Scientist: The target is an arsenate reductase-like protein from Pseudomonadota, and the binder is a nanobody, with each chain numbered sequentially.

Target: MTAAEPVLYGISNCDTVRRARRELREAGVACRFHDFRKDGLDPDTLDRWLDAVGWEALLNRRGTTWRRLPADTRATVDASGARALMLAEPTLIKRPVIEHSGQVSVGWDETTATALGARR

Starting binder: EVQLVESGGGLVQPGGSLRLSCAASGFLFIDYWMSWVRQAPGKGLEWIGRIEVDGDTEYNPSLKSLVTISRDNSKNTLYLQMNSLRAEDTATYYCARETDLPGVFDYWGQGTTVTVSS

Where do they meet?

Colleague: The site spans the target's I11 to C14 loop, strand residue D35, and helical residues D15, R18, R21, R22, R25, R37 and K38. All structures and outcomes here are computed, not measured.

Scientist: The binder's W33, in CDR1, rests against target I11 and N13, with a hydrogen bond to S12 and a backbone one to N13. Is predicted binding worse after W33N?

Colleague: Yes, it is predicted to bind worse, with no reliable pose. Asparagine probably cannot cover the loop as the broad indole ring does.

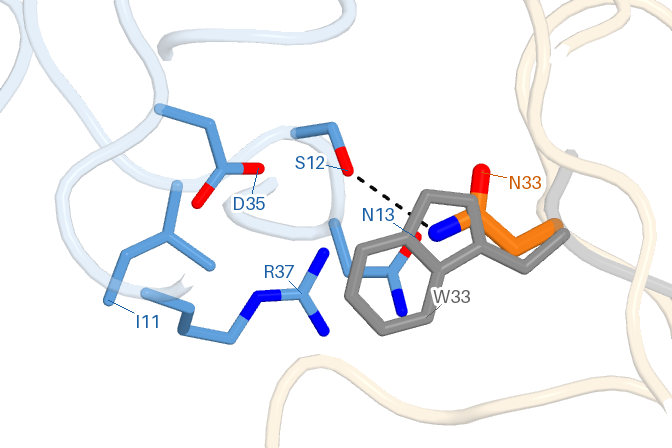
W33N near target I11, S12, N13, D35 and R37, with the old side chain gray, the new one orange and target residues blue. The close-ups each come from a single predicted structure, whose polar contacts are dashed; the description keeps to bonds found in a majority of the models.

Scientist: Does W33L, at the same loop contact, strengthen or weaken predicted binding?

Colleague: It is predicted to weaken it greatly. The pose is uncertain, but hydrophobicity alone seems insufficient here.

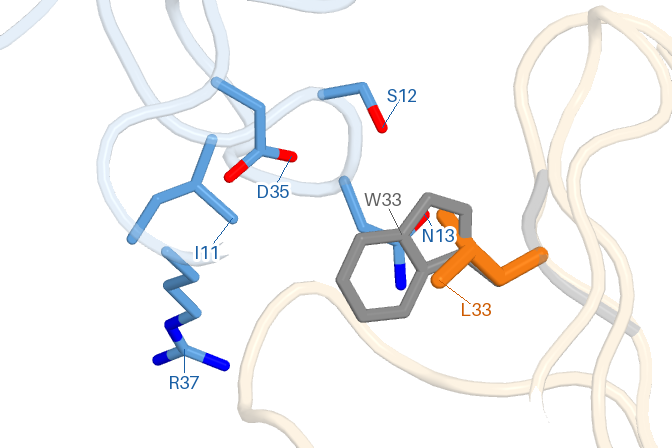
W33L, overlaid on the earlier pose, near target I11, S12 and N13.

Scientist: How would you categorise W33S with D100S? In CDR3, D100 touches target C14 and D15, close to the latter's negative charge.

Colleague: Strongly affinity-reducing in the prediction, with no clear pose. Losing the indole may suffice, but the mutations' effects cannot be separated.

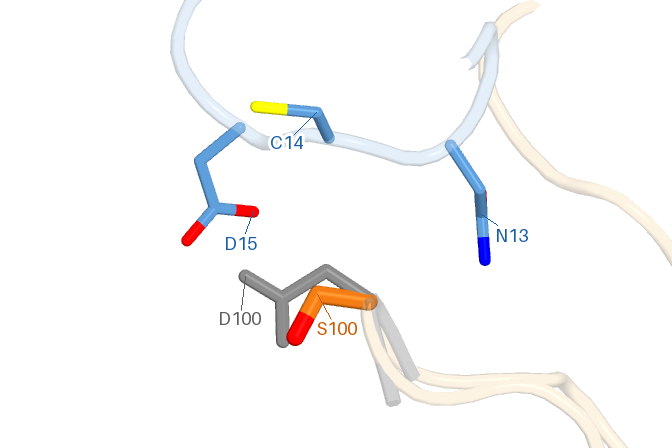
D100S, overlaid on the earlier pose, near target N13, C14 and D15.

Scientist: P102 in CDR3 has no lasting target contact. Does the P102E candidate gain or lose affinity?

Colleague: Neither; predicted affinity is about the same. Glutamate finds no steady partner either, so the starting binder remains the parent sequence.

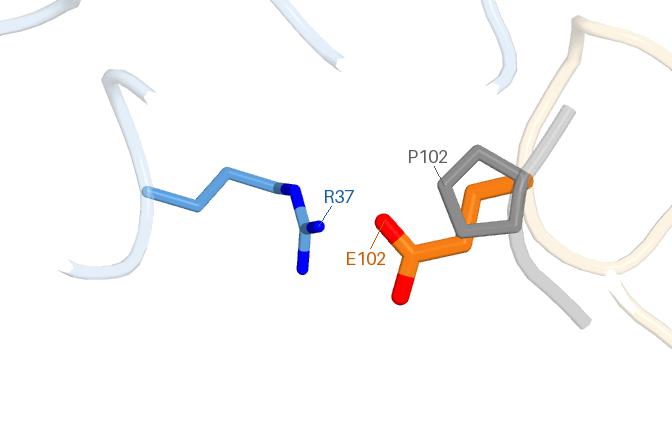
P102E with target R37.

Scientist: D100K reverses the charge beside target D15. How does it compare with the parent sequence?

Colleague: It probably underperforms by a wide margin, and its placement is unresolved. Lysine might be expected to attract that aspartate, so simple charge pairing does not explain this.

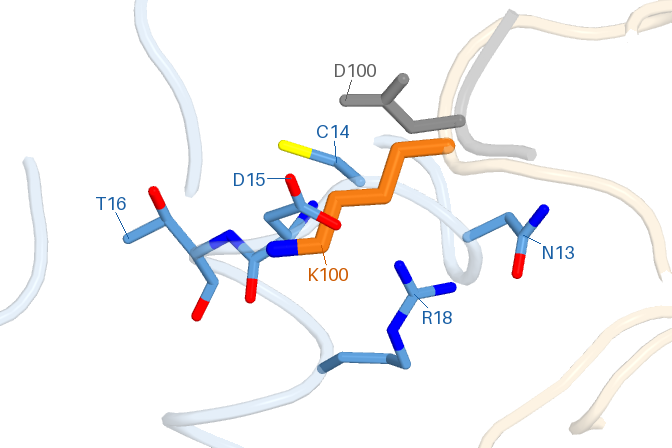
D100K, overlaid on the earlier pose, near target C14, D15 and R18.

Scientist: V53 in CDR2 only grazes target S12 and R21. Which way does V53W shift affinity?

Colleague: Downward, the prediction says. No dependable pose emerges; the ring may be too bulky for this spot.

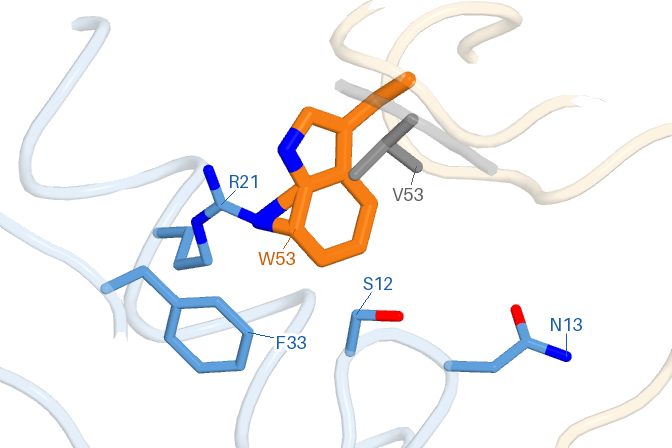
V53W near target S12, N13 and R21.

Scientist: D54 in CDR2 forms a salt bridge with target K38, while E98 in CDR3 brushes target N13. Is binding worse after D54Q with E98A?

Colleague: Yes, predicted binding is far worse, and the contacts are uncertain. Glutamine cannot keep the salt bridge, a plausible cost, though E98A may contribute.

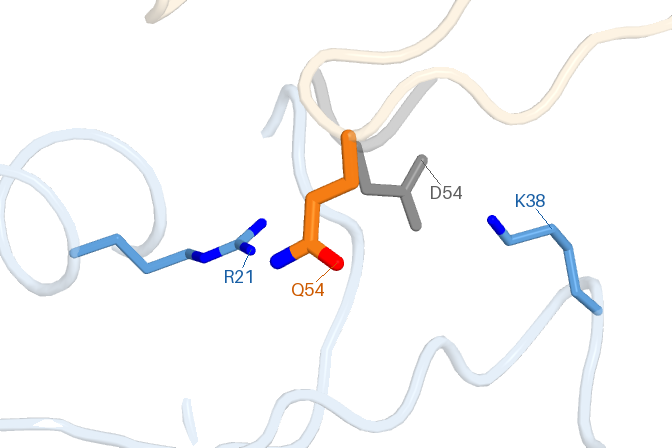
D54Q, overlaid on the earlier pose, near target R21 and K38.

Scientist: D31 in CDR1 lies against target R18 and pairs with R25. Does D31W strengthen or weaken binding?

Colleague: It is predicted to weaken it, leaving no settled pose. A neutral ring probably cannot replace the carboxylate's attraction to these arginines.

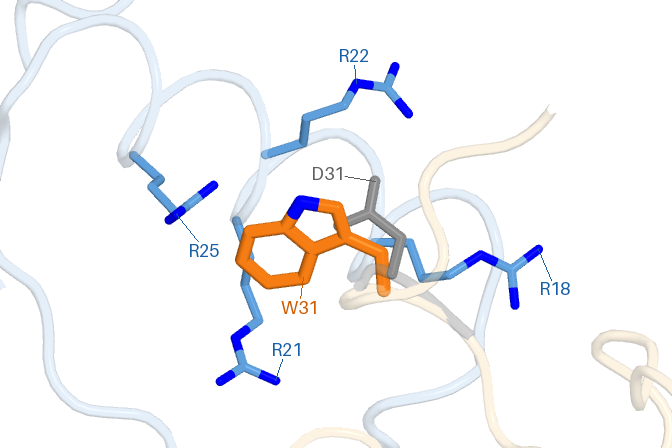
D31W near target R18, R21, R22 and R25.

Scientist: Categorise V53L with D100W, which enlarges the residues facing target S12 and D15, respectively.

Colleague: Affinity-reducing, as modelled. Without a trustworthy pose, crowding is only a guess, and neither mutation can be singled out.

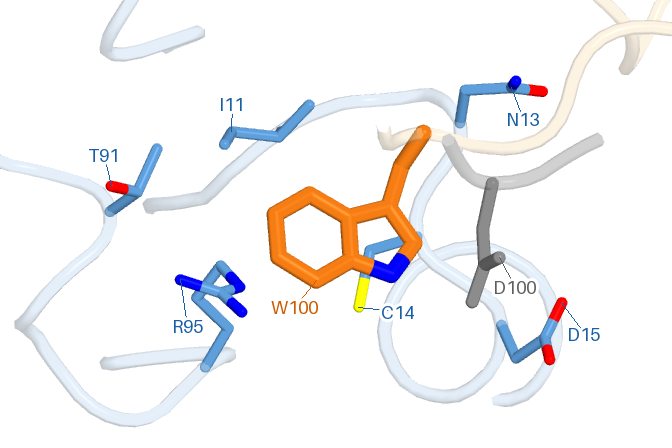
D100W near target N13, C14 and D15.

Scientist: W33S with V53K changes two neighbours of target S12. Does this candidate gain or lose affinity?

Colleague: It loses much of its predicted affinity and has no clear placement. The missing indole could be responsible, as could a positive charge near target R21.

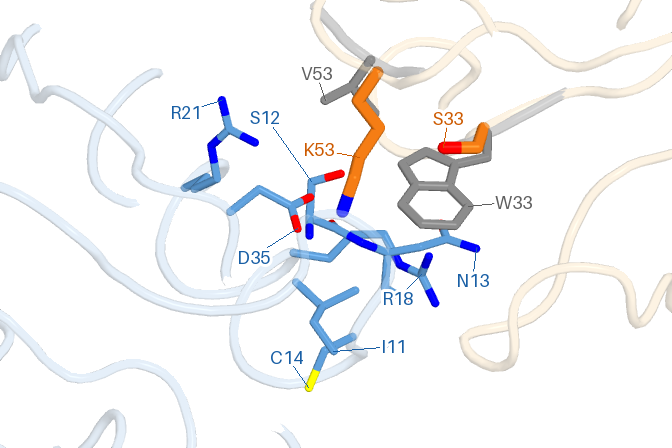
W33S and V53K, overlaid on the earlier pose, near target I11, S12, N13 and R21.

Scientist: How does D31S with W33Q compare, changing the partners of target R25 and the loop?

Colleague: It probably falls far short of the parent sequence. Its pose is doubtful, but both positions also suffer when mutated alone, so both may contribute.

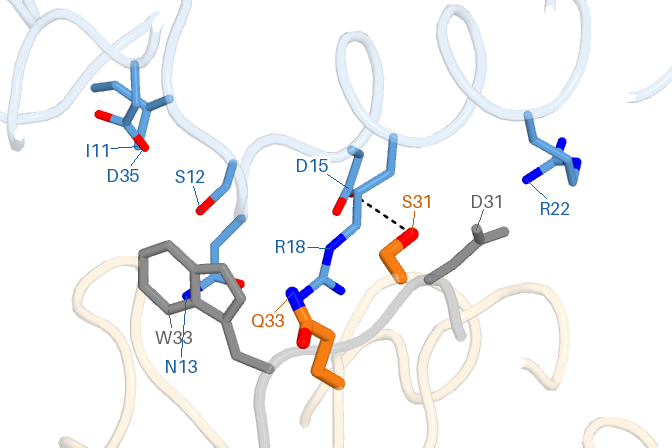
W33Q and D31S near target I11, S12, N13 and R18.

Scientist: Y32 in CDR1 leans on target R18. Which way does Y32W move affinity?

Colleague: Upward; predicted affinity rises, and this becomes the parent sequence. W32 touches the same arginine, and its larger ring may offer a better cation–π surface, though the contacts alone do not establish that.

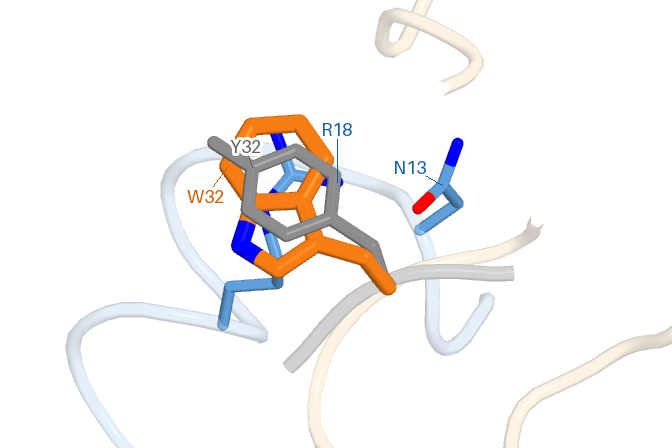
Y32W near target N13 and R18.

Scientist: With W32 in place, is binding worse after D100F, beside target C14 and D15?

Colleague: Yes, it is predicted to be far worse, with no credible pose. Since lysine also fares badly, aspartate's small size or hydrogen bonding may matter more than the nearby like charge.

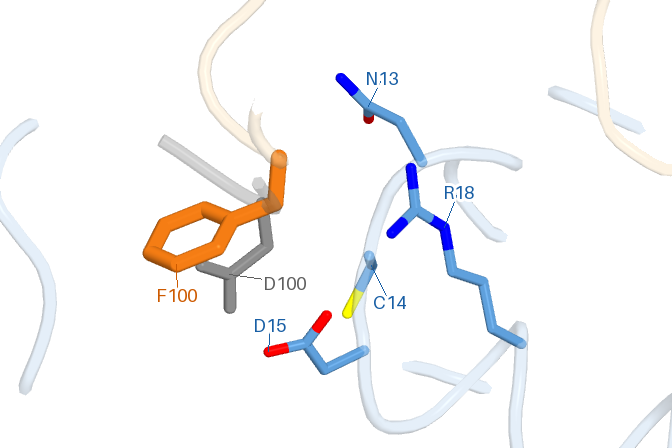
D100F near target N13, C14, D15 and R18.

Scientist: The binder's D31 still pairs with target R25, and its W33 now touches target R37 as well as the loop. Does D31R with W33L strengthen or weaken binding?

Colleague: It is predicted to weaken it sharply, leaving the pose undetermined. W33L is already costly alone, and the new arginine may repel those on the target.

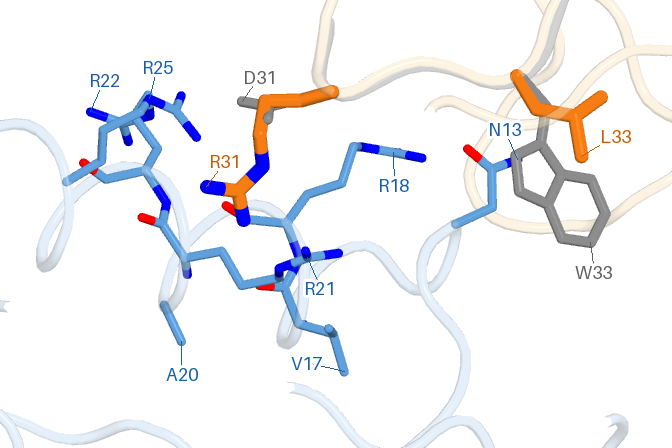
W33L and D31R, overlaid on the earlier pose, near target N13, R18, R21 and R25.

Scientist: In this parent sequence, E98 has a backbone hydrogen bond to target N13, and D100 still meets target C14 and D15. Categorise E98F with D100S.

Colleague: Predicted to be strongly affinity-reducing. The new contacts are unclear; either mutation might disturb how CDR3 meets the target.

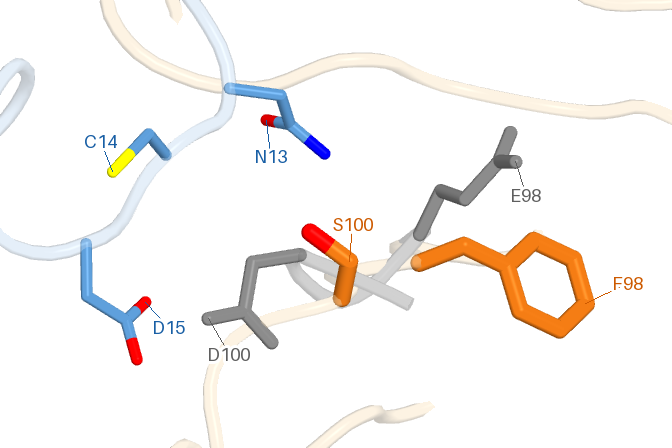
D100S and E98F, overlaid on the earlier pose, near target N13, C14 and D15.

Scientist: V53D replaces the valine that skims target S12 and R21. Does it gain or lose affinity?

Colleague: It gains predicted affinity and joins W32 in the parent sequence. D53 hydrogen-bonds to target S12 and forms a salt bridge with R21, so a short acid appears to suit both neighbours.

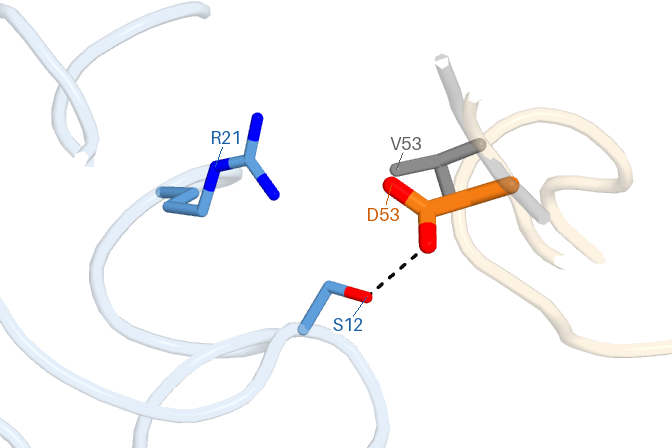
V53D near target S12 and R21.

Scientist: How does I30V with D53S compare? I30 in CDR1 lightly touches target R25, and D53 makes those two polar contacts.

Colleague: It probably underperforms the parent sequence badly. V30 has no stable contact, and S53 merely grazes target S12. Losing the salt bridge and hydrogen bond likely matters, although I30V may share the cost.

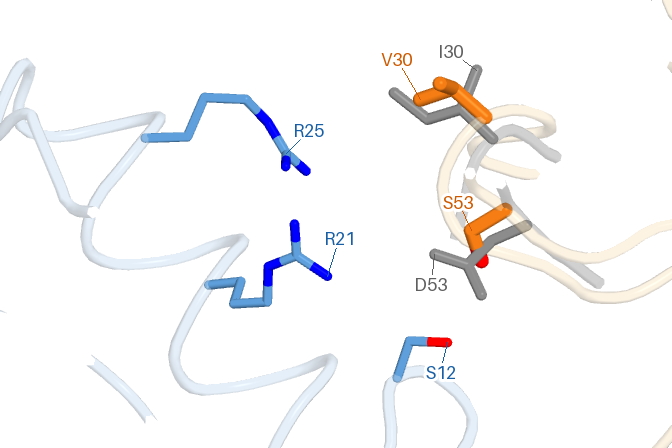
D53S and I30V near target S12, R21 and R25.

Scientist: L28 in CDR1 rests on target R22, and E98 now lacks a steady contact. Which way does L28P with E98N shift affinity?

Colleague: Upward in the prediction, so both are kept. P28 still touches target R22, and N98 has no regular partner. Elsewhere, binder R50 approaches the like-charged target R37, and binder D100 loses its packing against target D15. These changes do not explain the gain, and neither mutation can take sole credit.

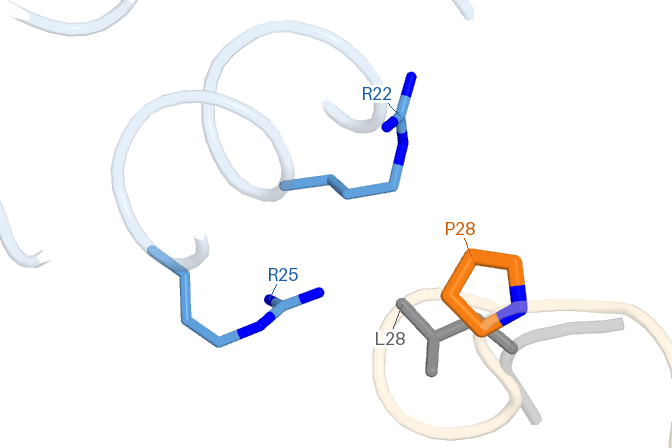
L28P near target R22 and R25.

Scientist: Which candidate is best overall?

Colleague: The one carrying L28P, Y32W, V53D and E98N, which ranks far above the start and has a confidently predicted interface.

Final binder: EVQLVESGGGLVQPGGSLRLSCAASGFPFIDWWMSWVRQAPGKGLEWIGRIEDDGDTEYNPSLKSLVTISRDNSKNTLYLQMNSLRAEDTATYYCARNTDLPGVFDYWGQGTTVTVSS

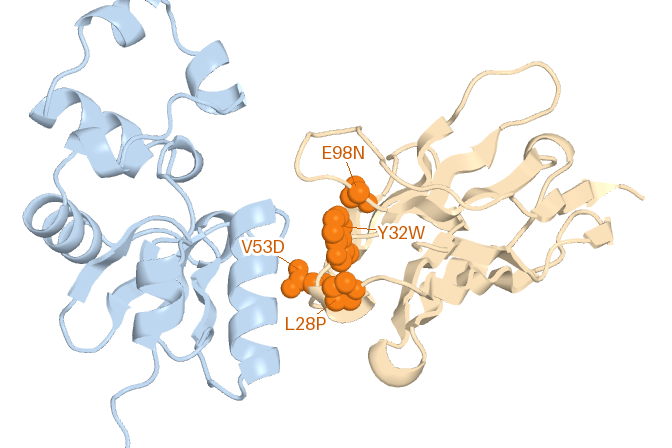
The whole final complex, with the target pale blue, the binder pale orange and side chains that differ from the start as orange spheres.

Scientist: What does this target want from a binder?

Colleague: The predictions favor acids facing its basic residues: binder D31 at target R25, D53 at target R21 and S12, and E52, D54 and D56 around target K38, with E52 also reaching target R37. They favor tryptophan at binder position 32, against target R18, and at 33, over the target loop. Binder P28 and I30 add nonpolar packing against target R22 and R25, while D100 hydrogen-bonds to the backbone of target D15.

They disfavor smaller residues at binder position 33, tryptophan at 31 or 53, and lysine or phenylalanine at 100, where aspartate is preferred despite the neighbouring negative charge.